User: The target is an XkdX family protein from Lactobacillaceae: MNLLEHYIQPGWTVTPLSDKEKQAMGKYSKLDWIHVNGKVDCYGSINKFQDIWIRSEWEDAVKQGYYMG

The starting binder is a nanobody: QVQLVESGGGPVEAGGSLRLSCAASGRTSGISSLAWFRQAPGKEREFLSVLWWRTNIASIADSVKGRFTMSRDPAKITVYLQMNGLKPEDTAVYYCAAALEFVADTDNPDESFDDWGQGTQVTVSS

Predicted complex (target, then binder):
Amino acid sequence: MNLLEHYIQPGWTVTPLSDKEKQAMGKYSKLDWIHVNGKVDCYGSINKFQDIWIRSEWEDAVKQGYYMG
Amino acid sequence: QVQLVESGGGPVEAGGSLRLSCAASGRTSGISSLAWFRQAPGKEREFLSVLWWRTNIASIADSVKGRFTMSRDPAKITVYLQMNGLKPEDTAVYYCAAALEFVADTDNPDESFDDWGQGTQVTVSS
Repeated sequence: MNLLEHYIQPGWTVTPLSDKEKQAMGKYSKLDWIHVNGKVDCYGSINKFQDIWIRSEWEDAVKQGYYMG
Repeated sequence: QVQLVESGGGPVEAGGSLRLSCAASGRTSGISSLAWFRQAPGKEREFLSVLWWRTNIASIADSVKGRFTMSRDPAKITVYLQMNGLKPEDTAVYYCAAALEFVADTDNPDESFDDWGQGTQVTVSS
């Protein structure tokens, strides 16, 4: 099954990672992580998403308007 | 719904290795977290590893760190569990689970993971 484009819908929010989330990241915890909540349009279906991103990578995805998932 | 199919289990001698596969199909869009658990007879289900799909970062439980590793096939929604240095204590049914959200806390797996495979048996002889 091929990866699909996920078109970012307006109105997402950004929050910091919790202490448990940081601990689970282990050696990667020092990267500039954000927790993103929003909606994406994939294949005509709009769904909520909740995931972590490196801040700069999320900013790039927003500029592009979608990400592959 | 997402269908998860584990494969690669079977009998193996102590000290041996196995690679388990978990292939996801169906409505796989938005899968964020994929995990491996195991359950031995008479024991509670044990968390082994979680891989966060988008970032390709994996976290491995301390009890198997150094022996087990988790990875993915980027061309399809498939994850692997490489198991080295197997011991009789590793005998269990191994389960794959998937979530549409980032999951870092695995204390309540039935609440955290949306879909589960039927499992694959690993039997390690001494």

What does the site look like?

Reply: These structures, and every effect on binding, are predicted rather than measured. Numbering runs sequentially along each chain, without an antibody scheme.

In the binder's CDR1, S32 hydrogen-bonds to target D51. In CDR2, W52, T55 and I57 cover a largely hydrophobic patch of target A24, M25, Y28 and W33, while R54 lies against target W53. In CDR3, F102 rests on target E21, M25 and I52, and D105 forms a salt bridge with target K20.

User: What happens with S32R and F102E in the binder?

Reply: This candidate is expected to be a much weaker binder than the start. No reliable complex emerges, so the new contacts are unknown. Arginine may crowd target D51, and glutamate puts a charge where a ring meets target M25 and I52. Either could be responsible.

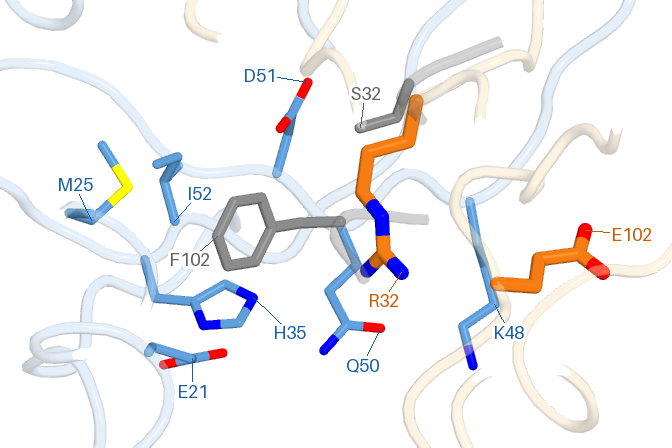
S32R and F102E overlaid on the earlier pose near target M25, D51 and I52, with old side chains gray, new ones orange and target residues blue. The close-ups each come from a single predicted structure, whose polar contacts are dashed; the text follows the consensus of the predictions, so the two can differ.

User: What about N108R in CDR3?

Reply: It is predicted to be neutral. Neither side chain holds a steady target contact. Elsewhere, binder F102 gains target H35 and binder D105 loses target K20. The start remains the best design so far.

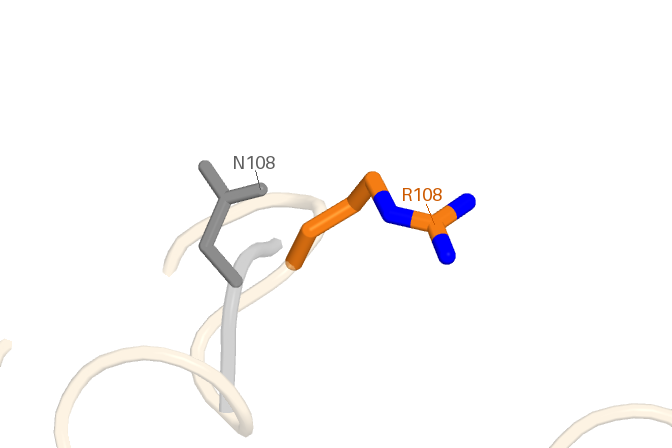
N108R, with the old binder overlaid on the new pose and no target residue close enough to draw.

User: And F102L alone?

Reply: The predicted effect is strongly negative, and the binder has no dependable placement. Leucine is still hydrophobic, which suggests that the surface around target E21, M25 and I52 needs the ring's size or flat shape.

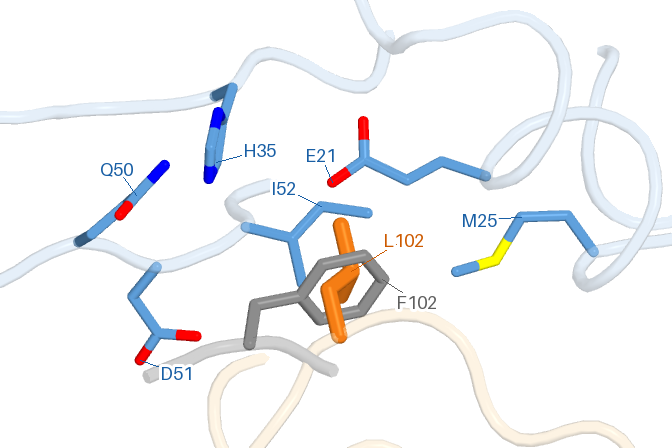
F102L beside target E21, M25 and I52.

User: How does T55V fare?

Reply: It is expected to enhance affinity, and becomes the best design so far. Both side chains touch target W33, but valine replaces a hydroxyl with a methyl, probably a better match for the aromatic surface. Binder F102 also picks up target H35.

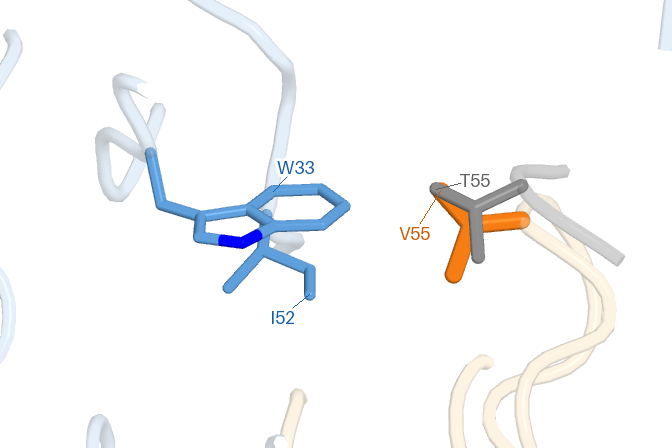
T55V beside target W33 and I52.

User: Keeping V55, what do R54K and the CDR3 edit L100T do?

Reply: The candidate scores far below the best design so far. Lysine keeps arginine's contacts with target W53 and the I52 backbone, but loses the salt bridge it makes to target D51 in the V55 design. Position 100 only grazes target Q50 either way, so the lost bridge is the likelier cause, though it is not isolated.

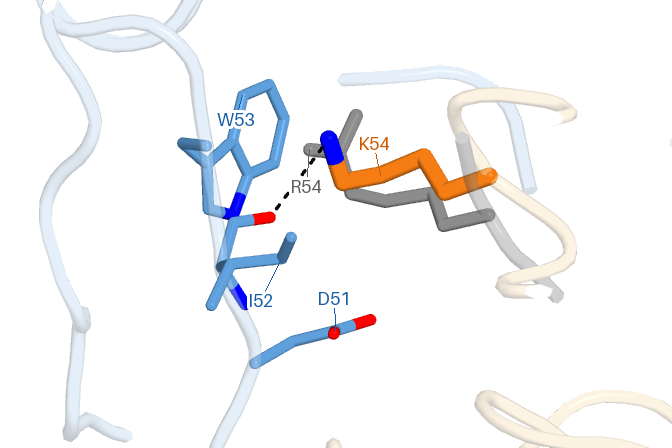
R54K beside target D51, I52 and W53.

User: What about S32H with D114K in CDR3?

Reply: Together they are predicted to be deleterious. Histidine leans on target D51 without serine's hydrogen bond, which may explain the drop. Position 114 has no steady target contact with either charge.

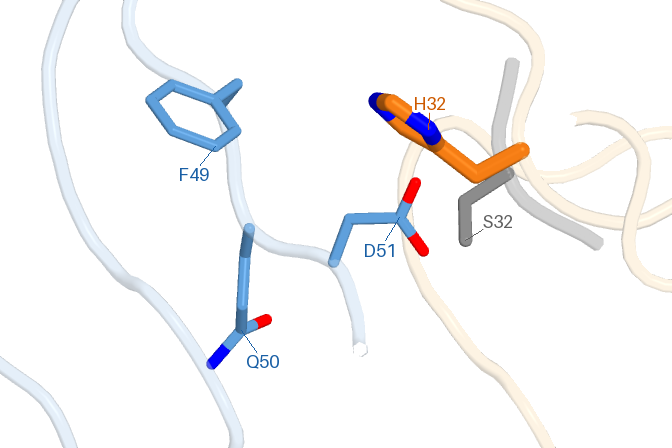
S32H beside target F49, Q50 and D51.

User: And A99S with D107N, both in CDR3?

Reply: The predicted effect is neutral. Position 99 stays out of contact, while asparagine gives up the salt bridge that D107 makes with target K20. That bridge appears dispensable.

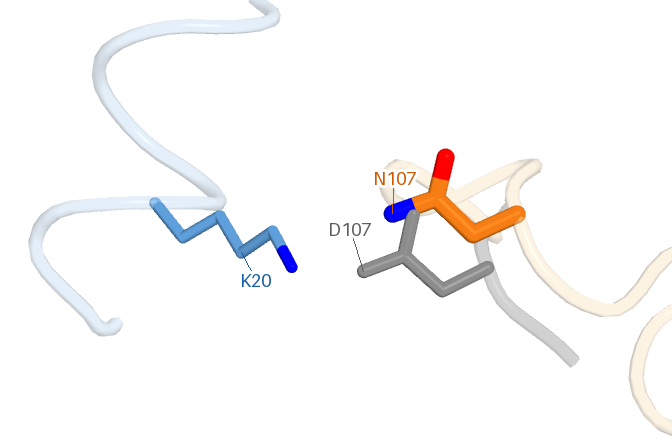
D107N beside target K20.

User: How about S32N with A104I?

Reply: They are expected to reduce affinity sharply, and no trustworthy pose is found. Both enlarge small side chains: serine at target D51, and a CDR3 alanine against target E21. Crowding is plausible at either spot.

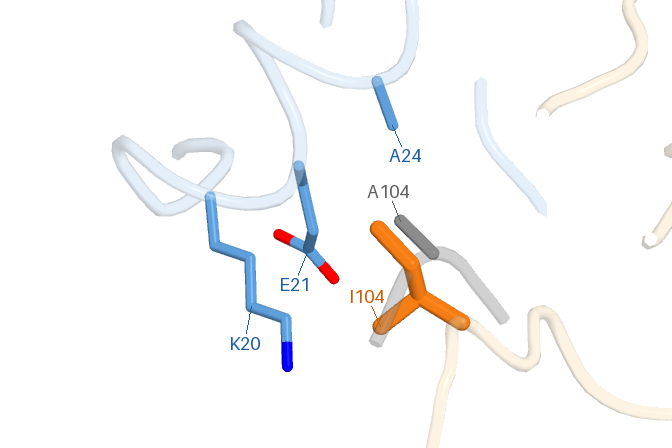
A104I beside target K20, E21 and A24.

User: What does I57V do?

Reply: It scores below the best design so far. Valine still reaches target M25, Y28 and W33, but with one carbon fewer it probably covers them less fully. Binder D105 also stops resting on target K20.

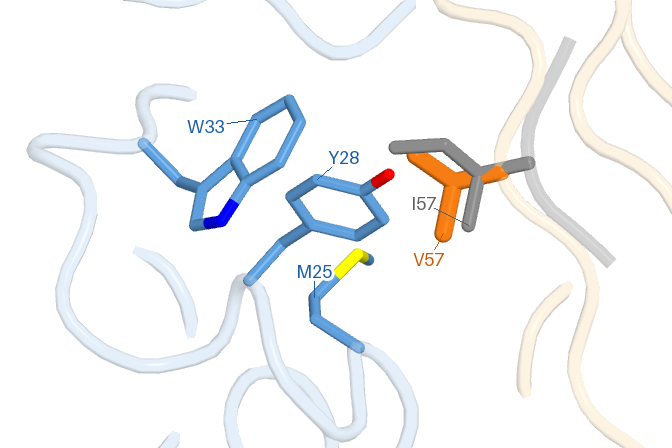
I57V beside target M25, Y28 and W33.

User: What if S32H is paired with E101H in CDR3?

Reply: The candidate is expected to be a weaker binder. H32 keeps the hydrogen bond to target D51 here, but H101 loses glutamate's contact with target Q50. The backbone hydrogen bond from binder F102 to Q50 also goes, suggesting a loosened CDR3.

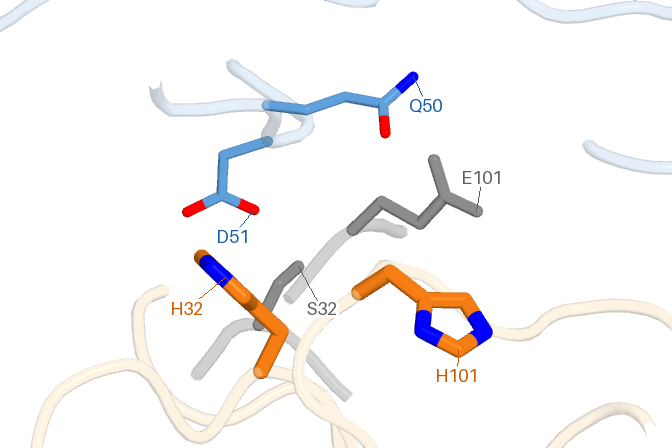
S32H and E101H beside target Q50 and D51.

User: And V55I with A104V?

Reply: The predicted effect is negative. I55 adds target I52 to its W33 contact, and V104 adds target A24 to E21, yet binder F102 loses target H35. The extra bulk may nudge that ring out of place.

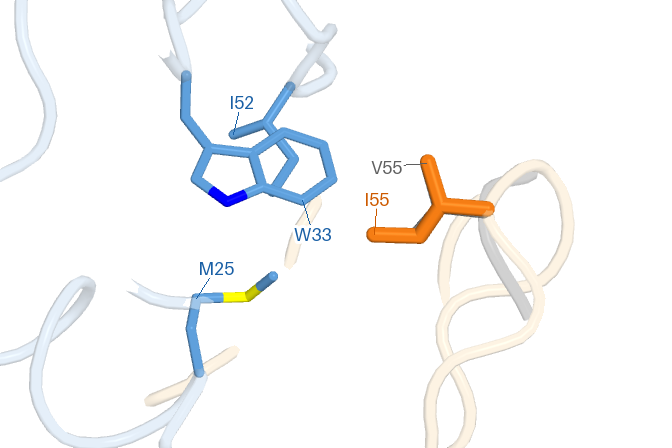
V55I beside target M25, W33 and I52.

User: What about E101S with F102V?

Reply: This pair is predicted to be highly deleterious, leaving the binder's position uncertain. It shortens the side chain on target Q50 and removes the ring spanning target E21, M25, H35 and I52. Given F102L, losing the ring could be enough.

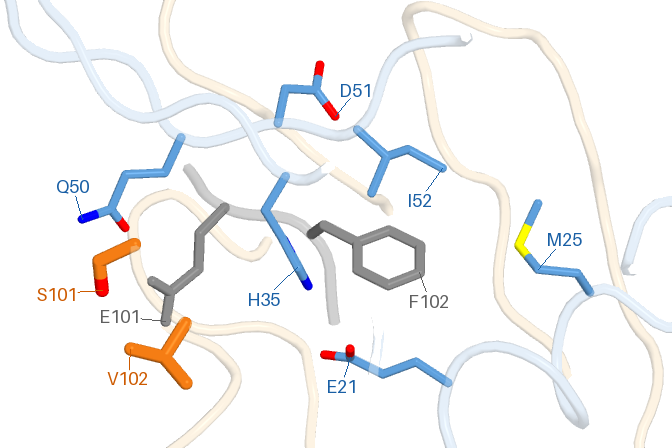
E101S and F102V overlaid on the earlier pose near target M25, H35, Q50 and I52.

User: How does S32H do with D107G?

Reply: It scores far below the best design so far. H32 still bonds to target D51, but the D107 bridge to target K20 disappears, along with binder F102's backbone bond to target Q50. Since the D107N candidate tolerates losing that bridge, glycine's flexibility or the histidine is a likelier cause.

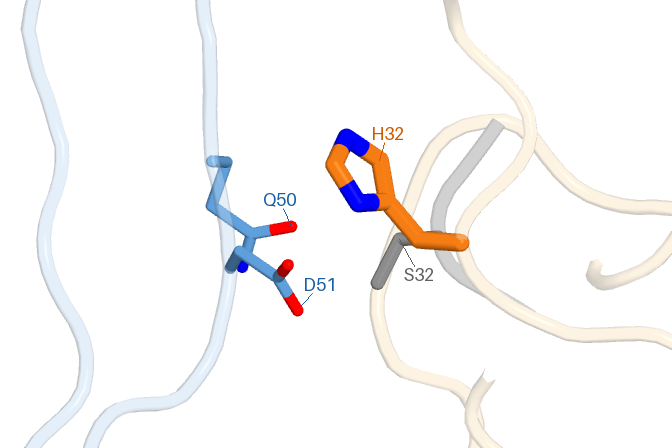
S32H beside target Q50 and D51.

User: And L100F?

Reply: It is predicted to be neutral. Like leucine, phenylalanine only brushes target Q50, so the larger ring finds little to cover.

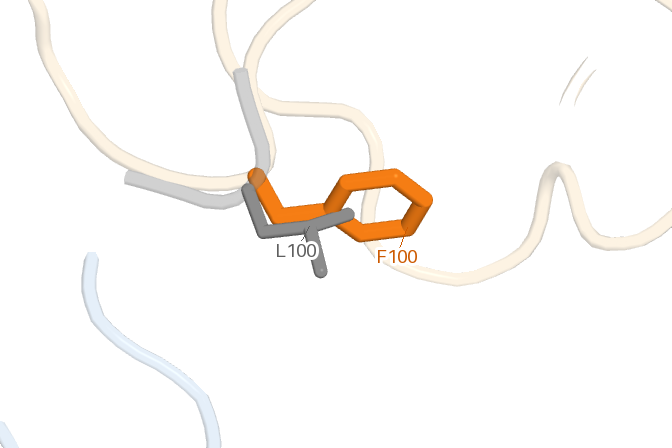
L100F, with no target residue close enough to draw.

User: What about D107Y with N108K?

Reply: The candidate scores about level with the best design so far, which still carries only T55V. Neither new side chain holds on to the target, and the bridge to target K20 again seems unnecessary.

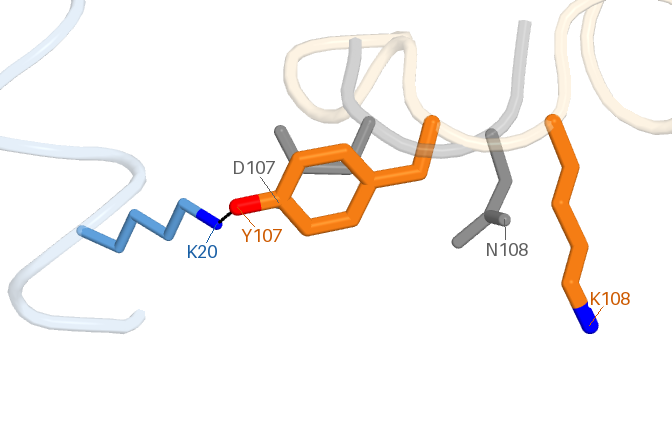
D107Y and N108K near target K20.

User: What do W52Y and I57R do?

Reply: They are expected to enhance affinity greatly, giving a new best design so far. The pose shifts. Y52 keeps target M25 but releases A24. R57 leaves target M25 and W33, lies along Y28, L31 and I54, and forms a salt bridge with E57. Arginine plausibly suits this spot because its long stem covers hydrophobic residues while its tip reaches the acid.

Binder W53 gains target L3 and binder R54 gains target Y67, while hydrogen bonds to the target's Q50 and I52 backbones are lost. Neither edit can take the credit alone.

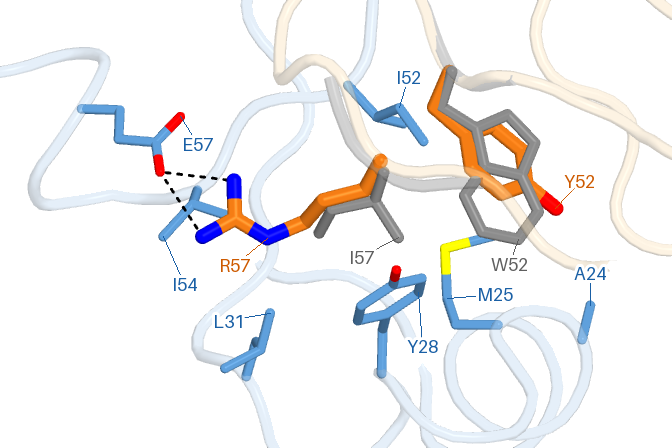
W52Y and I57R near target M25, Y28, L31, I54 and E57, with the old binder overlaid on the new pose.

User: With V55, Y52 and R57 in place, how does Y52I fare?

Reply: The predicted effect is strongly negative, with no settled binding mode. Branched isoleucine probably cannot replace the flat aromatic face against target M25.

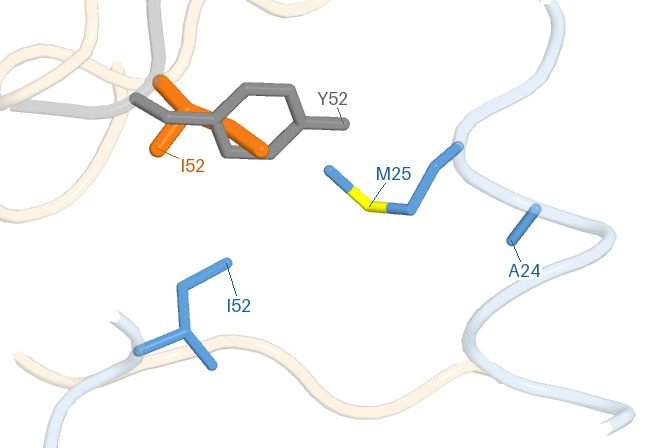
Y52I beside target A24, M25 and I52.

User: And G26A in CDR1 with Y52E?

Reply: This candidate is expected to be a far weaker binder, and cannot be placed with confidence. G26 only skims target M1, whereas Y52E swaps the ring on target M25 for a charge. That fits a need for an aromatic residue, though G26A may contribute.

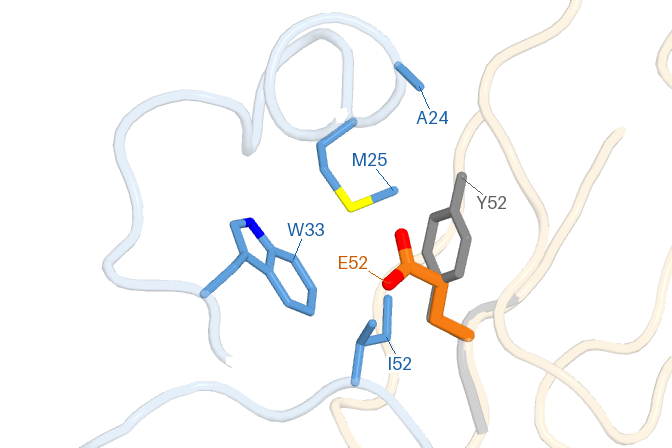
Y52E overlaid on the earlier pose near target A24, M25, W33 and I52.

User: What about S32R alone?

Reply: It scores far below the best design so far. Despite its positive charge, arginine does not pair with target D51. It trades serine's hydrogen bond there for contacts with target Q50. Binder S29 and A58 also lose hydrogen bonds to target H6 and Y28, suggesting that the long side chain unsettles the fit.

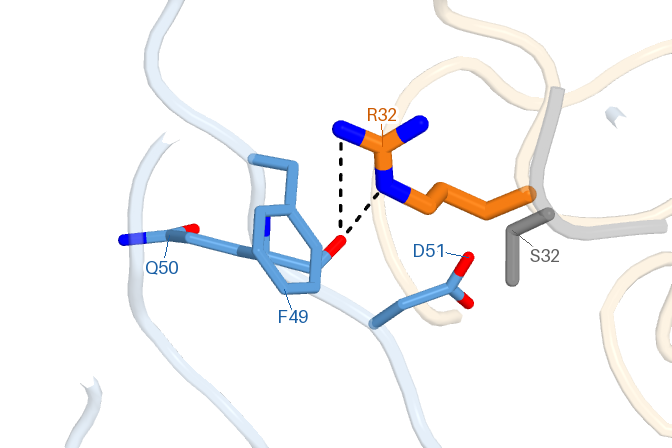
S32R beside target F49, Q50 and D51.

User: Which design comes out best overall?

Reply: The one carrying W52Y, T55V and I57R, which has a confidently modelled interface and is expected to be a much stronger binder than the start: QVQLVESGGGPVEAGGSLRLSCAASGRTSGISSLAWFRQAPGKEREFLSVLYWRVNRASIADSVKGRFTMSRDPAKITVYLQMNGLKPEDTAVYYCAAALEFVADTDNPDESFDDWGQGTQVTVSS

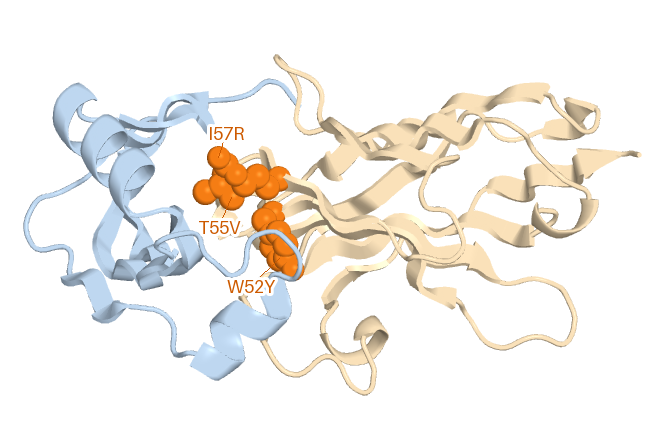
The whole final complex, with the target pale blue, the binder pale orange and side chains that differ from the start as orange spheres.

User: So what does this target want from a binder?

Reply: The predictions favor aromatic rings at binder positions 52 and 102: tyrosine on target M25, and phenylalanine across target L17, E21, M25, H35 and I52. They favor valine at 55 against target W33 and, alongside Y52, arginine at 57 reaching target E57. Target D51 is best served by a small serine at 32 and arginine at 54, although the evidence for R54 comes from a paired edit.

Binder S29, W53 and framework residues A75 and I77 also engage the target's N-terminal stretch, but their preferences are untested. Positions 99, 100, 107 and 108 tolerate some changes without predicted gain.

The predictions argue against non-aromatic residues at 52 or 102, larger ones at 32, and trimming 57 to valine. With less certainty, they also disfavor extra bulk at 55 or 104 and glycine at 107.